# Designing a minibinder for RNA 2',3'-cyclic phosphodiesterase

The target is RNA 2',3'-cyclic phosphodiesterase from Geobacteraceae.

Target sequence: MYRLFVAIDLPDEIKKAVADMRSDLPGAHWVAAEQIHLTLRFIGEVDDQLFAQIKDVLANVTGRPLRLALTGIGHFPPGKHARVLWVGMETNEELLELQRHVELALINTGIAPEERRFSPHITIARMKDIQETRVVAFEEKHREFITPSFPVDAFHLYSSTLSREGAIHKREATYSLAVKAK

Starting binder: QDFEFDDEFENFLLDLAEGDVFDLLDYYNDVLNNEDDDEFFAGSENGKKFEKFFKKFFKKYFGEELFKKYFEQ

Predicted complex (target, then binder):
Amino acid sequence: MYRLFVAIDLPDEIKKAVADMRSDLPGAHWVAAEQIHLTLRFIGEVDDQLFAQIKDVLANVTGRPLRLALTGIGHFPPGKHARVLWVGMETNEELLELQRHVELALINTGIAPEERRFSPHITIARMKDIQETRVVAFEEKHREFITPSFPVDAFHLYSSTLSREGAIHKREATYSLAVKAK
Amino acid sequence: QDFEFDDEFENFLLDLAEGDVFDLLDYYNDVLNNEDDDEFFAGSENGKKFEKFFKKFFKKYFGEELFKKYFEQ
């Protein structure tokens, strides 16, 4: 059994910009730099046969390199009991198109279509029992957070395994967004 | 009464599952056992709706075997 998700990695300088927002927010568990990513599709548990099919169909996703910029801060769920802190990005049509192509490729394996709207975000911390006022203060402090534009030239298939210290992500495949040659 | 499980709420649950499935299960137990005034679900109709939704969500992404392990012994 494999627990899979499809994601985009971020350049090291972008990960550092995210990490520099770490502040005195007691009880927050900051996402390790190597685990910061943009999820395109969480797949979940699959067997070995379906895993092989998924890896194969994702190779058919084509696209051009795109550019992203992170901006904005929020939390999930909305309201008092934040469990996830995230940074956003401006709407990017090329990103939405890539996500749609990934989704269409996965449907060919028999995976049920994702009916919810894709909402791109970068998780930066997870938390429990942090006072609402402290979460709001953190968001206010960083409300003008923005990164320079950065290139995205690949997406990846990841598997996730539980460990004592949280999930361990393994990159199972990489798929280039390079301009096709011919 | 109409607690909605909209797209943003599902995105949240998937975000928890992506980090650690035990964080997802912890949230489930917190919701069903918590007496928080804003989201009081314990023993209510909203609690029953949440439980049904969450179990369906869990089966969809984690499969029947893990569902049985965590929800049926």

All structures and binding effects here are computed rather than measured, so they may be mistaken.

## Contacts around the binder's helices

Which is predicted to bind more strongly, K60R or the reference (the best design so far, here the starting binder)?

Result: Neither; they look about equivalent, and the reference stays. Lys60, in binder helix 3, only grazes the target's Pro113 and Glu114. Arginine keeps the positive charge and lies near the target's like-charged Arg41, with no new bond to offer.

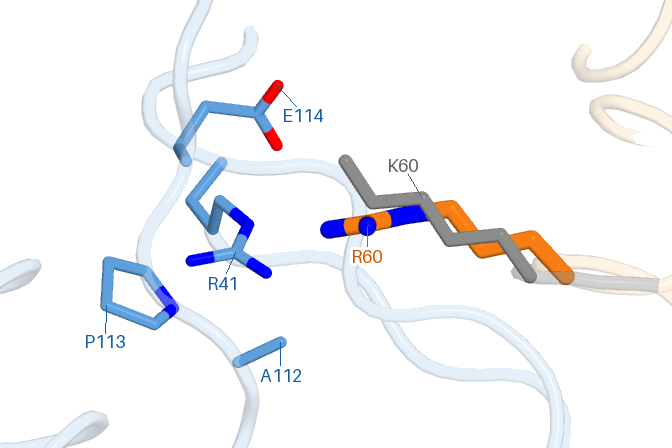
K60R near target Arg41, Pro113 and Glu114, with the old side chain gray, the new one orange and target residues blue. Each close-up shows one of several predicted models, with close polar atoms joined by dashes; some don't hold up in repeat predictions, and the text doesn't count them.

In the model, do E8Q, E18M, D23T and Y27A together tighten or loosen the complex?

Result: They loosen it greatly and are dropped. In the reference, binder Glu18 hydrogen-bonds to target His37 and Thr39, while binder Glu8 and Tyr27 rest against target Phe76 and Arg83, respectively. Methionine cannot replace those bonds, and alanine lacks tyrosine's ring. The variant has no reliable placement, however, and no single change can be blamed.

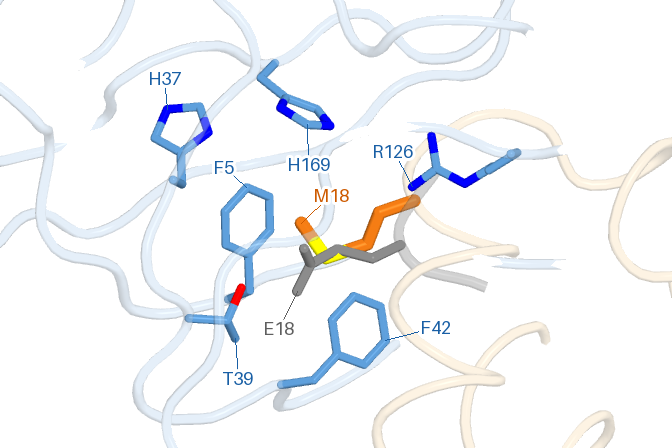
E18M with target His37, Thr39 and Phe42.

Do E10Y, F12N, D15H and Y27W reduce the binder's predicted hold?

Result: Yes, and the reference stays. In binder helix 1, Phe12 nestles among target Phe76, Pro77, Arg83 and Val84; the smaller, polar asparagine keeps only Phe76. Replacing binder Asp15 with histidine removes a salt bridge to target Arg126. These losses may outweigh the binder's new contacts, from Tyr10 to target Glu114 and from Trp27 to target Phe76.

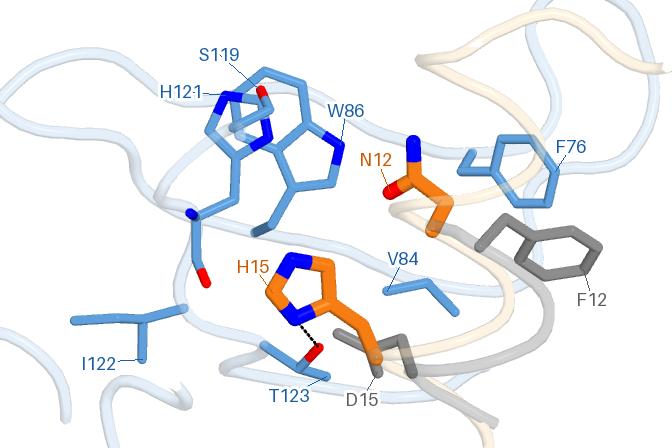
D15H and F12N with target Phe76, Val84, His121 and Thr123.

Does the D38E variant retain less predicted affinity than the reference?

Result: No, it retains about the same and is not adopted. Asp38, in a binder loop, forms a salt bridge with target Lys80, whereas the longer glutamate finds no lasting partner. That bridge therefore seems to contribute little.

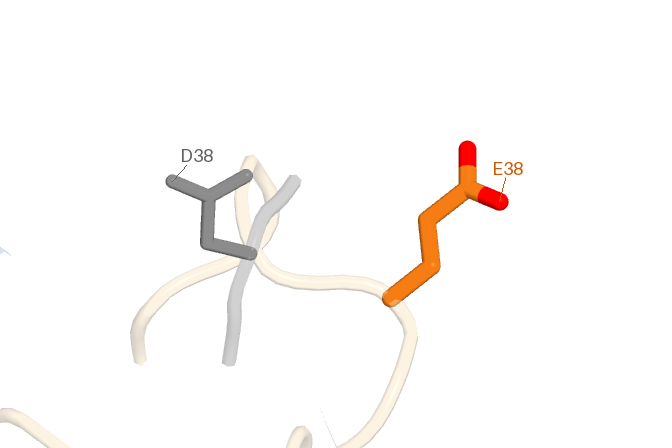
D38E, with the old binder laid onto the new pose and no target residue close enough to draw.

## Helix 1 and its surroundings

Rank D7F against the reference: which should bind more strongly?

Result: The reference, in the model. Binder Asp7 lies against target Arg116 and hydrogen-bonds to the backbone of Arg117. Phenylalanine keeps the packing, but its ring cannot make that bond, which probably explains the loss.

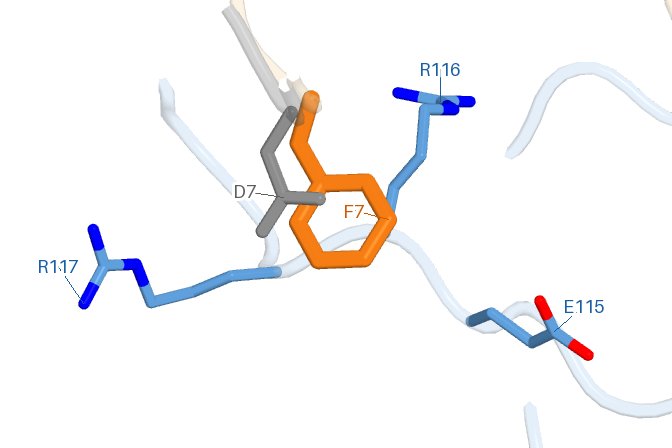
D7F beside target Glu115, Arg116 and Arg117.

Does E10R tighten or loosen the modelled complex?

Result: It tightens the complex, and this variant becomes the reference. Binder Glu10 sits close to target Glu114, where the negative charges should repel. Arginine still leans on target Arg116 and adds a salt bridge to Glu115, so the gain plausibly comes from turning repulsion into attraction. Binder Ala17 also comes to touch target Phe42.

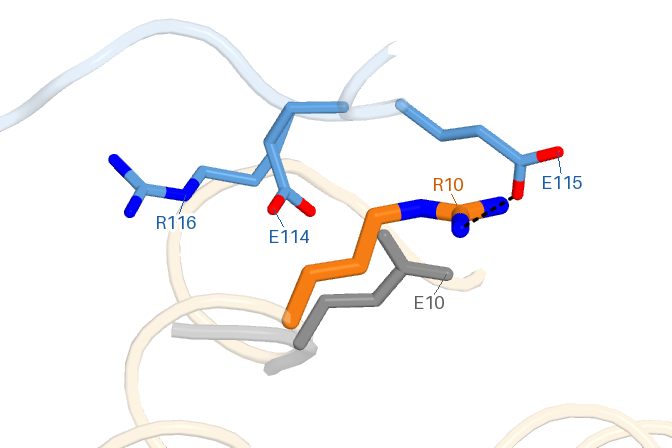
E10R with target Glu114, Glu115 and Arg116.

Is the predicted hold reduced by L14H, D20W, K60V and Y61F?

Result: Yes, so none is kept. In binder helix 3, Phe61 lacks the hydroxyl with which tyrosine bonds to target Glu114, and Val60 loses the bond that lysine makes in this reference to the target's Pro113 backbone. Binder His14 and Trp20 add hydrogen bonds to target Arg116 and the Ser163 backbone, respectively, apparently without making up the difference.

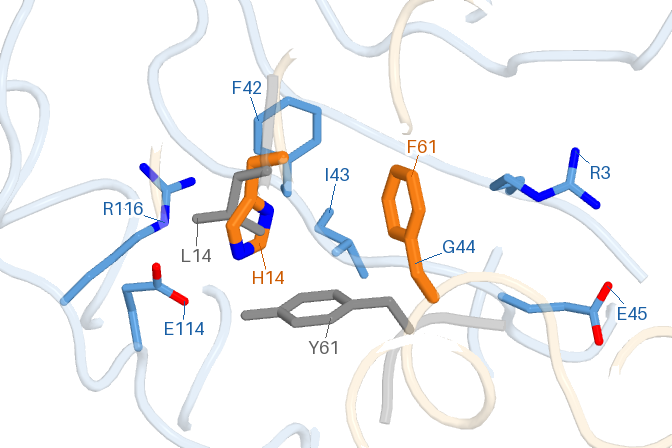
Y61F and L14H with target Phe42, Glu45, Glu114 and Arg116.

Is the E18P variant expected to retain less affinity than the reference?

Result: Yes, far less, and it is discarded. Proline still touches target Phe42 but gives up glutamate's hydrogen bonds to His37 and Thr39, and binder Asp15 loses its salt bridge to target Arg126. Losing these polar anchors is a likely cause, and proline may also distort helix 1.

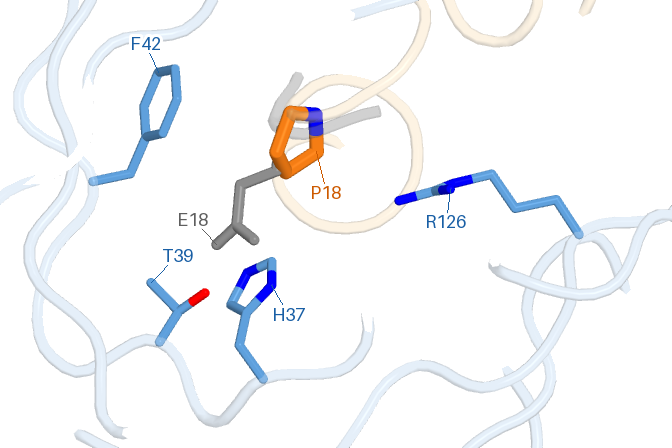
E18P with target His37, Thr39, Phe42 and Arg126.

Between A17M and the reference, which has the stronger predicted binding?

Result: The reference, which stays. At this helix 1 position, alanine and methionine both contact target Phe42, so the larger side chain gains no new partner. The contacts do not explain the decline.

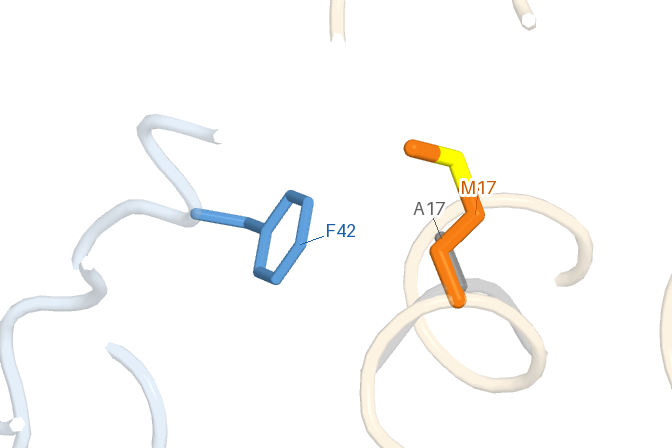
A17M beside target Phe42.

## Helices 2 and 3 and the surface around target Phe42

Do Q1M, D23Y, K52E and K60R make the computed complex tighter or looser?

Result: Tighter, and all four enter the reference. In binder helix 2, Asp23 only brushes the target, whereas tyrosine hydrogen-bonds to its His29 and lies against its Arg126. Binder Arg60 now bonds to the target backbone at Ala112 and Pro113 and pairs with Glu114, despite the nearby Arg41. Binder positions 1 and 52 make no lasting contact. K60R alone made little difference earlier, so Tyr23 is a plausible contributor, but no variant isolates it.

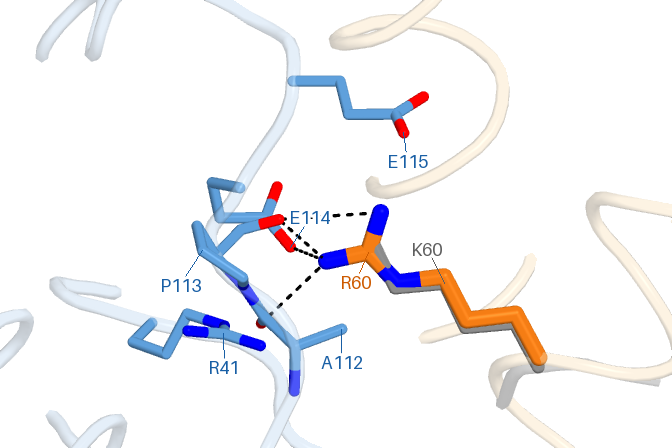
K60R with target Arg41, Ala112, Pro113 and Glu114.

Would Y27W, R60M, F62W and L66F reduce the modelled hold on the target?

Result: Yes, severely, and the reference stands. Binder Met60 loses arginine's hydrogen bonds and salt bridge, and binder Asp15 parts from target Arg126. The new tryptophans merely touch the same target residues as their predecessors, and binder Phe66 finds no steady partner. Added bulk seems a poor trade for polar contacts, though the individual effects are unresolved.

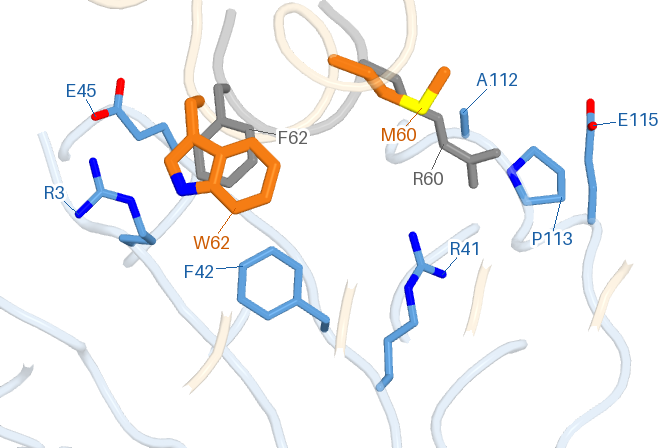
F62W and R60M with target Arg3, Phe42, Ala112 and Pro113.

Does the E18F variant keep less of the reference's predicted affinity?

Result: Yes, much less, so Glu18 stays. The ring packs against target Arg3, Phe5 and Phe42 but cannot hydrogen-bond to Thr39. Methionine, proline and phenylalanine all lack glutamate's carboxylate, and all appear in much weaker variants, suggesting that this site needs a polar partner.

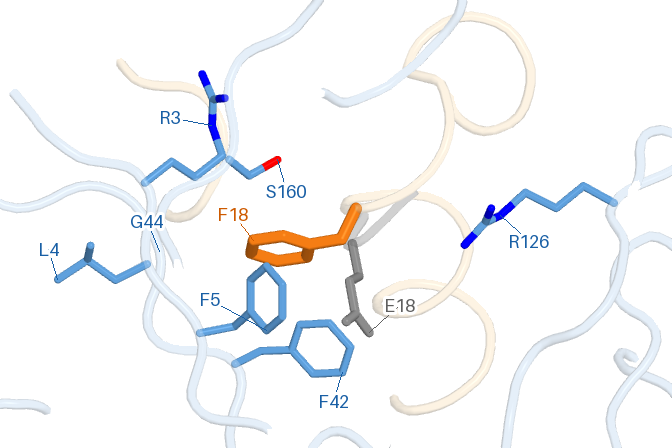
E18F among target Arg3, Phe5 and Phe42.

Which ranks higher for predicted binding, V21E or the reference?

Result: The variant appears stronger and becomes the reference. Val21, in binder helix 2, has no lasting target contact, while the longer, negative glutamate forms a salt bridge with target Arg3. This pairing probably outweighs the lost packing between binder Phe62 and target Phe42.

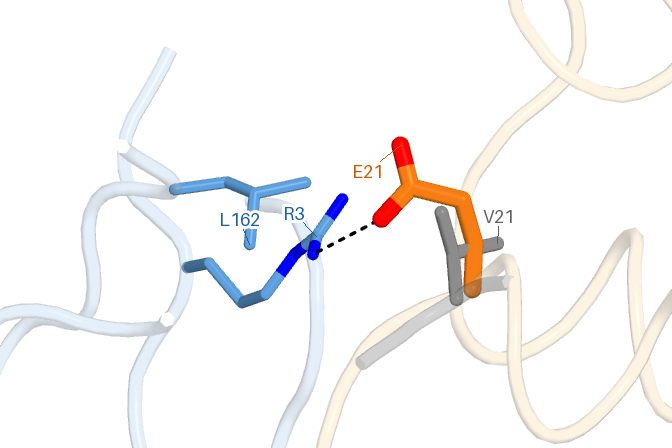
V21E with target Arg3 and Leu162.

In the model, do L16N, F22K, D38E and Y61D tighten or loosen the complex?

Result: They loosen it sharply and are set aside. With no dependable pose for the variant, only the old contacts offer clues. Binder Phe22 rests on target Leu162, and binder Tyr61 covers target Phe42 while bonding to Glu45 and Glu114. Swapping these rings for charges could remove packing, and Asp61 might repel both target glutamates.

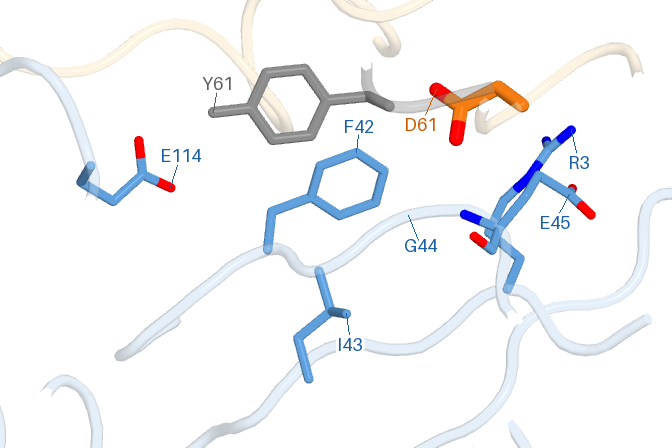
Y61D laid onto the earlier design's pose, near target Phe42, Glu45 and Glu114.

Does F62W reduce how well the binder is predicted to hold on?

Result: Yes, greatly, and it is not kept. Phe62, in binder helix 3, lies against target Arg3, whereas tryptophan touches Phe42 instead. Binder Asp15 loses its Arg126 salt bridge and Asn11 its bond to the target's Arg117 backbone, just as in the earlier variant containing F62W. The larger ring may unsettle helix 1 from a distance.

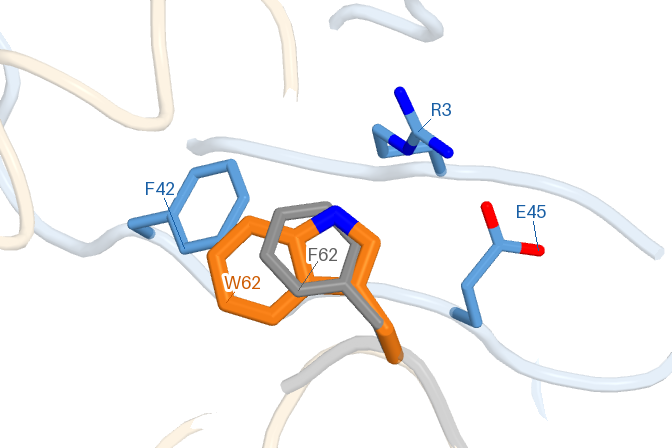
F62W with target Arg3, Phe42 and Glu45.

## What the target wants

The best design carries Q1M, E10R, V21E, D23Y, K52E and K60R. It is predicted to bind far better than the start, with a confidently modelled interface.

Final binder: MDFEFDDEFRNFLLDLAEGDEFYLLDYYNDVLNNEDDDEFFAGSENGKKFEEFFKKFFKRYFGEELFKKYFEQ

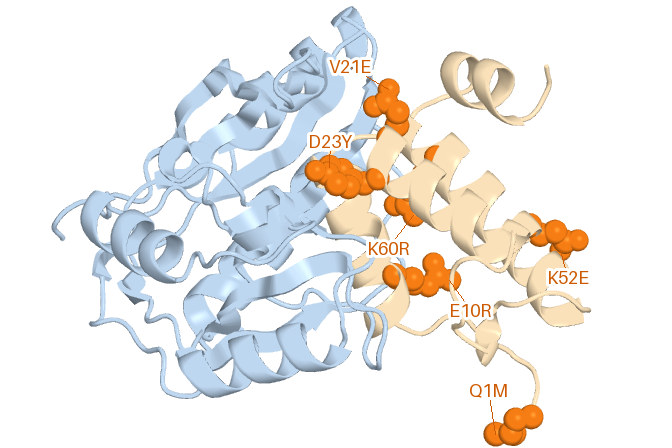
The final complex, with the target pale blue, the binder pale orange and side chains that differ from the start as orange spheres.

The predictions favor a polar helix 1, with binder Asp7 bonding to the target's Arg117 backbone, Arg10 pairing with Glu115, and Glu18 bonding to Thr39. Binder Asp15, which engages target His121, Thr123 and Arg126, also looks central, although it was never changed alone.

In helix 2, they favor an acid at binder position 21 facing target Arg3. Binder Asp26 and Asp30, both untested, pair with target Arg83 and Lys128. The binder's Phe12, Phe22, Tyr23, Tyr27 and Tyr61 supply aromatic packing, with evidence only from combined changes.

The predictions argue against an acid at binder position 10, nonpolar replacements at 7 or 18, and enlarging Ala17 to methionine or Phe62 to tryptophan. On this target, the model tends to reward matched charges and preserved hydrogen bonds over bulk alone.